The target is late endosomal/lysosomal adaptor and MAPK and MTOR activator 5 from Smittium culicis, possibly a single domain of the full protein.

Target sequence: MIHNNDIETEHAFARLCQDRSLSDVLVTTSDSAVIHCKGELFTPPQVSDLTLLAKESCQLLARNSAASQPPAHPNNIRVSVIVNNLNISLTPINDTLFTIASKLPRQN

The site spans two helices, adjoining strands and several loops, one of them rich in proline. The binder is an antibody Fv whose heavy and light chain residues are marked HC and LC, numbered sequentially along each chain.

Starting design: VH: EVQLVESGGGLVQPGGSLRLSCAASGFTFSDYSMSWVRQAPGKGPEWVANINGSGGRRHYVDSVKGRFTISRDNAKNSLYLQMNSLRAEDTAVYYCARRYPFLGFFDYWGQGTLVTVSS VL: DIQMTQSPSSLSASVGDRVTVTCRASEFIHYSLNWYQQKPGKAPKVLIYAADDLYSGVPSRFSGSGSGTDFTLTISSLQPEDFATYYCQQQRRLLGTFGQGTKLEIK

The predicted pose of the binder on its target:
Amino acid sequence: MIHNNDIETEHAFARLCQDRSLSDVLVTTSDSAVIHCKGELFTPPQVSDLTLLAKESCQLLARNSAASQPPAHPNNIRVSVIVNNLNISLTPINDTLFTIASKLPRQN
Amino acid sequence: EVQLVESGGGLVQPGGSLRLSCAASGFTFSDYSMSWVRQAPGKGPEWVANINGSGGRRHYVDSVKGRFTISRDNAKNSLYLQMNSLRAEDTAVYYCARRYPFLGFFDYWGQGTLVTVSS
Amino acid sequence: DIQMTQSPSSLSASVGDRVTVTCRASEFIHYSLNWYQQKPGKAPKVLIYAADDLYSGVPSRFSGSGSGTDFTLTISSLQPEDFATYYCQQQRRLLGTFGQGTKLEIK
Repeated sequence: MIHNNDIETEHAFARLCQDRSLSDVLVTTSDSAVIHCKGELFTPPQVSDLTLLAKESCQLLARNSAASQPPAHPNNIRVSVIVNNLNISLTPINDTLFTIASKLPRQN
Repeated sequence: EVQLVESGGGLVQPGGSLRLSCAASGFTFSDYSMSWVRQAPGKGPEWVANINGSGGRRHYVDSVKGRFTISRDNAKNSLYLQMNSLRAEDTAVYYCARRYPFLGFFDYWGQGTLVTVSS
Repeated sequence: DIQMTQSPSSLSASVGDRVTVTCRASEFIHYSLNWYQQKPGKAPKVLIYAADDLYSGVPSRFSGSGSGTDFTLTISSLQPEDFATYYCQQQRRLLGTFGQGTKLEIK
């Protein structure tokens, strides 16, 4: 039973921090304010850009609600991006954004 | 059906206190950030306070910091605004509003409750 | 604070007219702008979010445009039920500010 998003956010952050495949874990508000952070990969401009990408993804979902159907519940979206040797995942949940990064295996 | 019903407004003297309540139904209350938005007569709306779903993060407009406290009881599906040290400029209709997740616009509003601060 | 300036402050038009209302932000807000309609004695209702996305159930005669600092709400063919006051709101930052409104009167 889950009654407190802050507690859920802290537990989720702690669990993600224990995942050794993740080099970075970032939890922000929808206005890019940092709540929790592990790692140093993302600069403030990058956090802002990732937040905008997550918002655009949520807008697509909201836009596709039919006029005759009220929005029942906001959907969670996961956006995955591969950039250089990084796999970045963006997951908006309510008014927070979870951003995680892992390094891809080296190619020889 | 989403419903938001405010109560607790009334006439109060300057320096007094008032507590507003908002009863929510038709949705999973704890999943949503909630806000109080007020509208003085003849004026545009003003976003007064916001609380996230858990109640752990709270934000206030500068003019009410230290005087107003937003809170919620997720077991009772209720949102509250404790207003202390009331001033004439706090006179307004106060709306309970639900925020669309992540995008943050106000998708549902209550009917409003009038607060009048007057000698 | 980000100031939102609406113009005109009031406007009279006839049923069937195309009506345009503008909103200007004091700083760059990307597309983080919402439009609300408020009828007398009622709470506001969202029409448009993210500058140009029509909220579910809002008639298609309403449209939004703009980005950055300058935004426009357009009603393509005014109906009698569109008599209301219209507010823009920035949401670039939490506790986003509203404009002072544009009152639309039907001639």

All structures and outcomes come from computational prediction, not from an assay. Each variant is compared with the template, the best design up to that point.

The first variant combines HC F102W with LC D53V. HC F102, in CDR-H3, lies among target S30, A54, K55, C58, P92 and D95 to L97, while LC D53, in CDR-L2, hydrogen-bonds to target Q59 and pairs with R63. Together the changes are predicted to improve binding greatly, and the variant becomes the template. The pose shifts. The tryptophan keeps much of the same pocket, reaches target T51 and hydrogen-bonds to the N94 backbone, and the valine rests against target A62 and R63. Fuller nonpolar packing is a plausible cause, but this comparison cannot divide the credit.

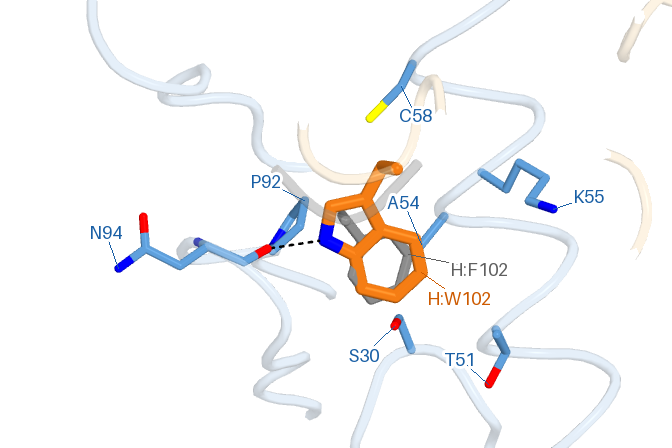
HC F102W with target S30, T51, A54, K55, C58, P92 and N94; close-ups show the old side chain in gray, the new one in orange and target residues in blue. Dashes in these pictures mark polar contacts in a single prediction; the description keeps to bonds found in a majority of the models.

LC D52W replaces a CDR-L2 aspartate that forms a salt bridge with target R63. The change is predicted to be very damaging. The tryptophan still lies against the arginine but cannot balance its charge, and LC A50 loses contact with it. With LC D53 already gone, the remaining acid may be especially valuable.

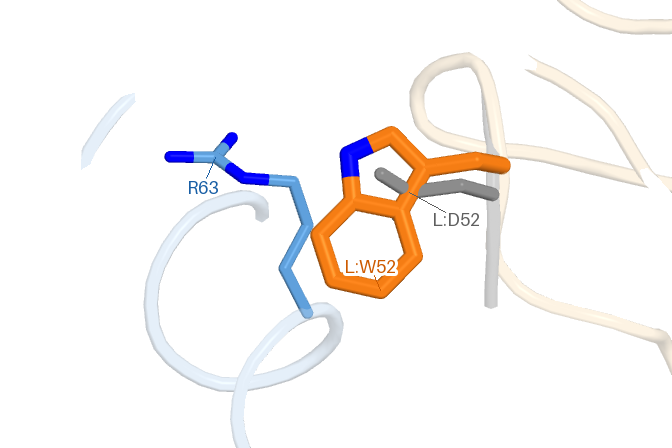
LC D52W with target R63.

The next variant pairs HC D31N with HC L103I. HC D31, in CDR-H1, hydrogen-bonds to target N94, and HC L103, in CDR-H3, covers target C58, Q59 and A62. This pair comes out behind in the prediction. The asparagine stays against N94 without the hydrogen bond, and the isoleucine no longer reaches A62. Either loss could be responsible.

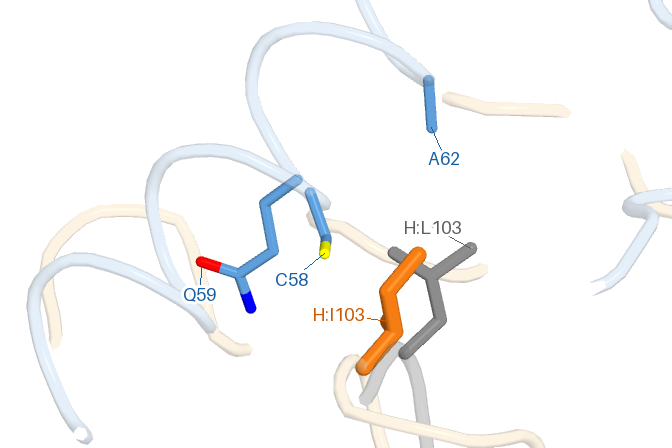
HC L103I with target C58, Q59 and A62.

HC Y100H alters a CDR-H3 tyrosine that rests on target P70 and P71. It is predicted to destabilize the complex severely. The histidine hydrogen-bonds to the backbone of target P71 and A72, but the proline packing is lost, as are CDR-H1 contacts with target N5 and N94. Prolines stack well against a broad aromatic face, and the new polar contacts apparently do not compensate.

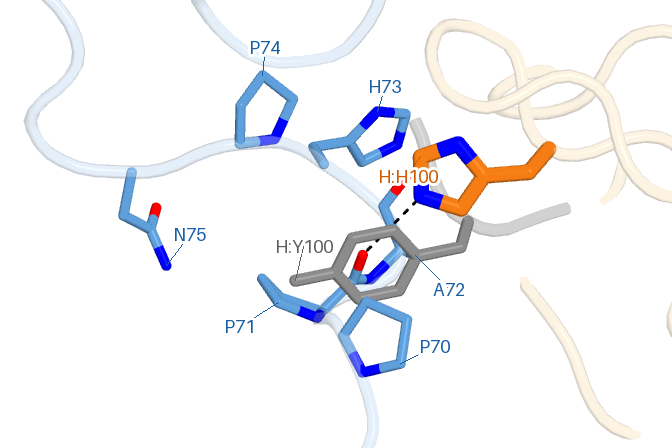
HC Y100H with target P70, P71, A72, H73, P74 and N75.

In CDR-H2, HC N52L replaces an asparagine that only grazes target D95 in the template. The change is predicted to be advantageous and is carried forward. The leucine sits against target T29 and D95, and HC R57 gains contact with target D31. A nonpolar side chain probably fills space that the amide was using poorly.

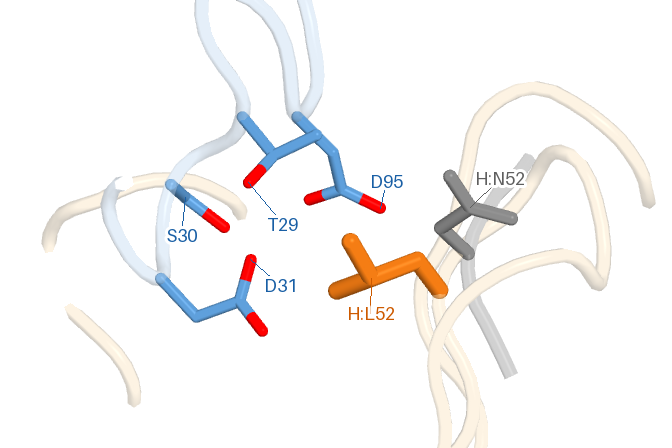
HC N52L with target T29, S30, D31 and D95.

LC R92G removes a CDR-L3 arginine that lies on target L52 and forms a salt bridge with E56. The prediction is essentially unchanged, and the template stays. The glycine only brushes target K55, which gains a hydrogen bond from LC S32. The salt bridge may contribute little, as is common for charge pairs exposed to water.

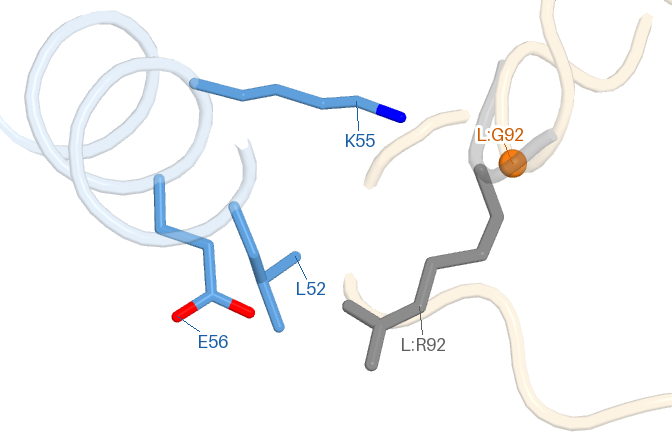
LC R92G with target L52, K55 and E56.

HC L52M and HC L103Q are made together, replacing one leucine on target T29 and D95 and another on target C58, Q59 and A62. The combination is predicted to impair binding. The methionine trades T29 for target S30 and D31. The glutamine hydrogen-bonds to the C58 backbone but gives up Q59 and A62. Leucine may fit either site better, although the effects cannot be separated.

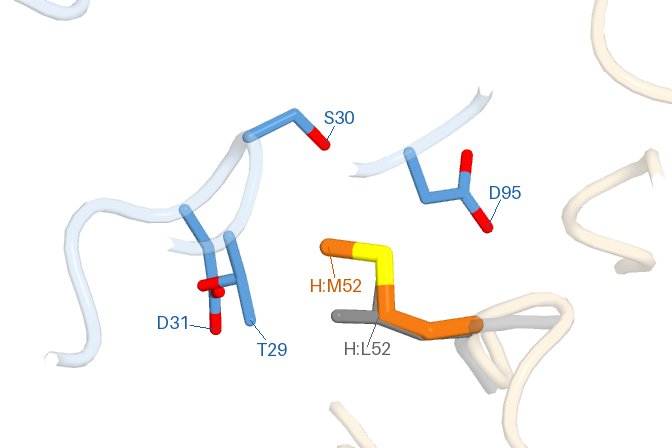
HC L52M with target T29, S30, D31 and D95.

HC S33H enlarges a CDR-H1 serine that hydrogen-bonds to target D95. This variant falls far behind in the prediction. The histidine bonds to target S30 instead and merely lies against D95. HC L52 loses contact with D95, and HC D31 and HC P101 no longer pack against target N94, suggesting that the ring crowds a closely fitted region.

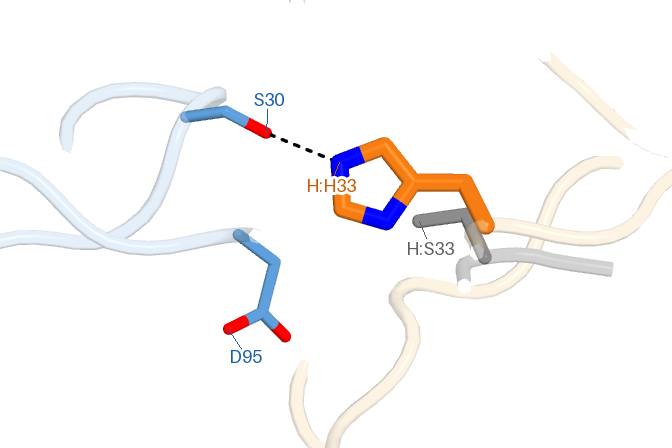
HC S33H with target S30 and D95.

Another variant combines HC L52Q, at the leucine on target T29 and D95, with HC F105L, at a CDR-H3 residue that has no consistent target contact. The pair is predicted to destabilize the complex. The glutamine touches the same residues and HC L105 remains off the interface, but the backbone hydrogen bond from HC G53 to target D95 disappears, along with the packing of HC R57 on target D31. Added polarity at HC 52 or weaker internal support for CDR-H3 could each explain the result.

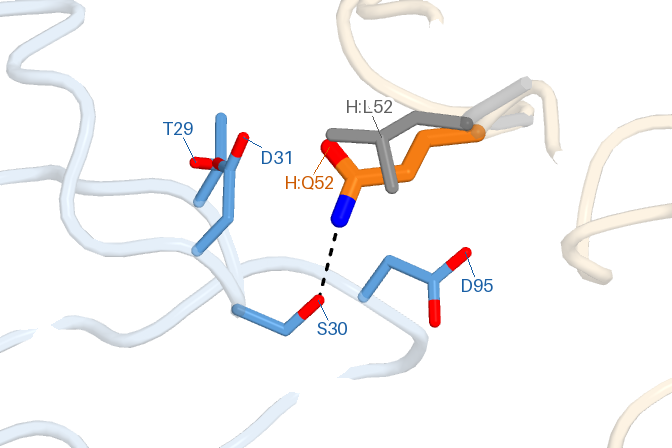
HC L52Q with target T29, S30, D31 and D95.

HC W102K puts a lysine in place of the tryptophan held among target S30, T51, A54, K55, C58, P92 and L97. The predicted damage is severe. No reliable binding arrangement emerges, so new contacts cannot be assigned. A flexible, charged chain is probably a poor substitute for an aromatic ring in this largely nonpolar pocket.

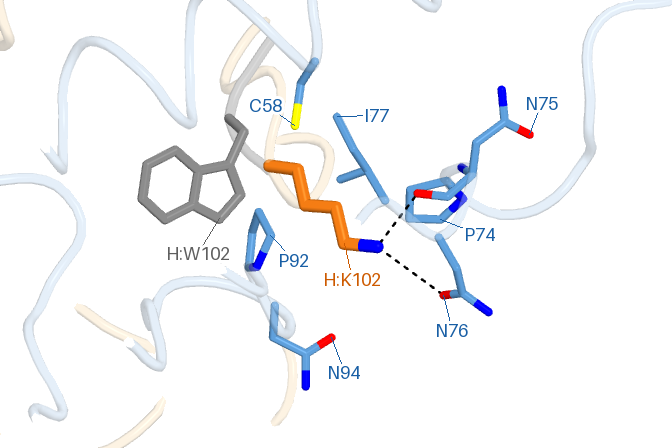
HC W102K with target C58, P74, N75, N76, I77, P92 and N94.

LC R92S returns to the arginine that contacts target L52 and E56. Serine is predicted to be tolerated, with no gain, and is not retained. Its backbone hydrogen-bonds to target K55, while the salt bridge is lost. Together with the glycine result, this suggests that the arginine side chain is dispensable.

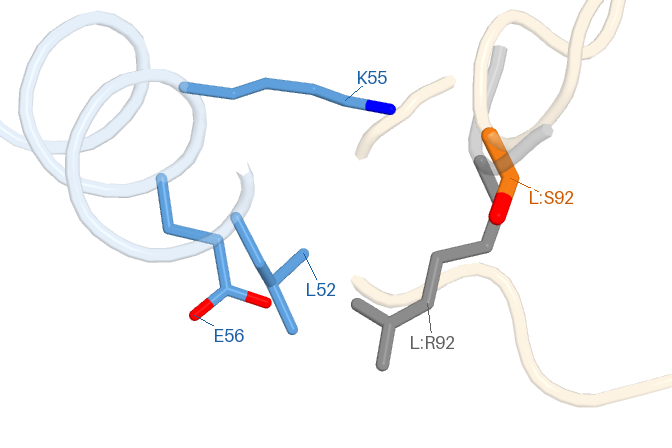
LC R92S with target L52, K55 and E56.

HC G55Y adds a side chain to a CDR-H2 position with no lasting target contact. The variant comes out ahead in the prediction and becomes the template. The tyrosine lies against target D6, T9 and I35 and forms hydrogen bonds with D6 and E10. It probably helps by extending the interface along the N-terminal helix, where a ring with a hydroxyl suits the mixed nonpolar and acidic surface.

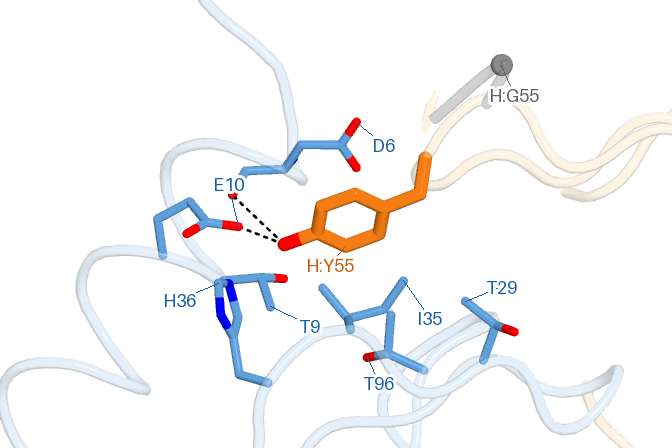
HC G55Y, with the old binder laid onto the new pose, beside target D6, T9, E10, T29, I35, H36 and T96.

LC H30S shortens a CDR-L1 histidine that lies against target E56 and hydrogen-bonds to it. The change is predicted to be neutral, and the histidine stays. The serine scarcely reaches E56. As with the changes at LC R92, giving up a contact to this glutamate appears to cost little.

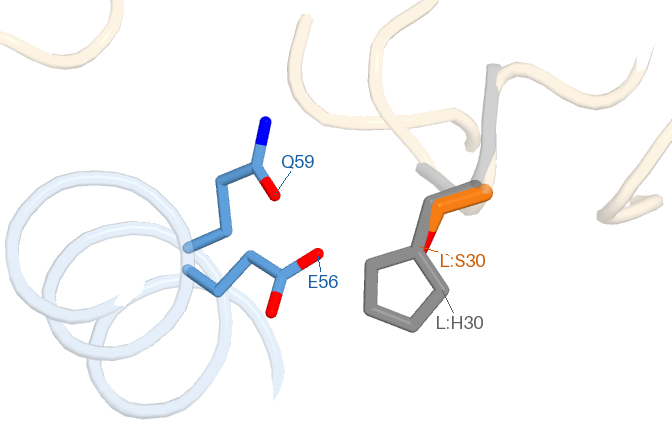
LC H30S with target E56 and Q59.

LC Y55P replaces a CDR-L2 tyrosine that makes no persistent target contact in the template. Predicted binding stays about level, and the change is not kept. The proline only skims target S68, Q69 and P70, and LC R92 loses contacts with target L52 and K55. The position is probably too peripheral to matter much.

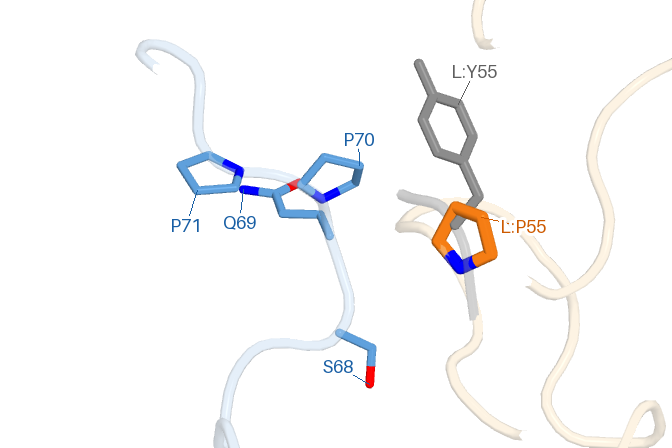
LC Y55P with target S68, Q69, P70 and P71.

HC W102F restores the original phenylalanine where the tryptophan fills the pocket from target T51 and C58 across to P92 and L97. The reversal is predicted to impair binding. The smaller ring keeps much of the pocket and a backbone hydrogen bond with target N94, but misses T51 and C58. This isolates a benefit of tryptophan in the current template, probably from filling the pocket more completely. The separate contribution of LC D53V remains unknown.

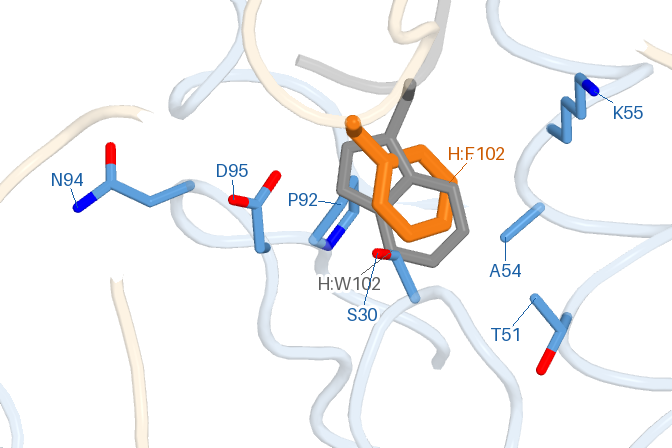
HC W102F with target S30, T51, A54, K55, P92, N94 and D95.

The best design overall carries HC N52L, HC G55Y, HC F102W and LC D53V. It comes out far ahead of the start in the prediction, and its interface is modelled with confidence.

Final design: VH: EVQLVESGGGLVQPGGSLRLSCAASGFTFSDYSMSWVRQAPGKGPEWVANILGSYGRRHYVDSVKGRFTISRDNAKNSLYLQMNSLRAEDTAVYYCARRYPWLGFFDYWGQGTLVTVSS VL: DIQMTQSPSSLSASVGDRVTVTCRASEFIHYSLNWYQQKPGKAPKVLIYAADVLYSGVPSRFSGSGSGTDFTLTISSLQPEDFATYYCQQQRRLLGTFGQGTKLEIK

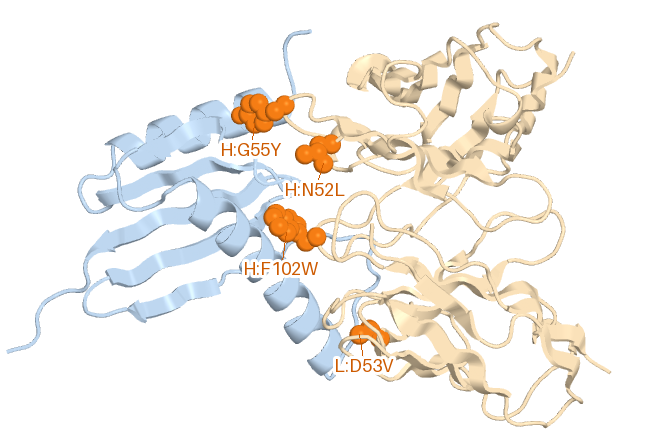
The whole final complex, with the target in pale blue, the binder in pale orange and side chains that differ from the start as orange spheres.

Against this target, the predictions favor a large aromatic at HC 102, filling the pocket between the target's T51 to C58 helix and its P92 and L97. Tryptophan leads phenylalanine there, and lysine fares very poorly. They also favor tyrosine at HC 100 against the proline-rich loop, leucine at HC 52 against target T29 and D95, and tyrosine at HC 55 along the N-terminal helix. The polar contacts worth preserving are a small hydrogen-bonding residue at HC 33 for target D95 and an acid at LC 52 for target R63. HC D31 and HC L103 are reasonable to keep, although they were changed only in pairs. LC 30, LC 55 and LC 92 accept the substitutions tried, and individual contacts with target E56 appear expendable. The predictions argue against charge in the central pocket, added bulk at HC 33, and trading the proline packing or the R63 salt bridge for other contacts.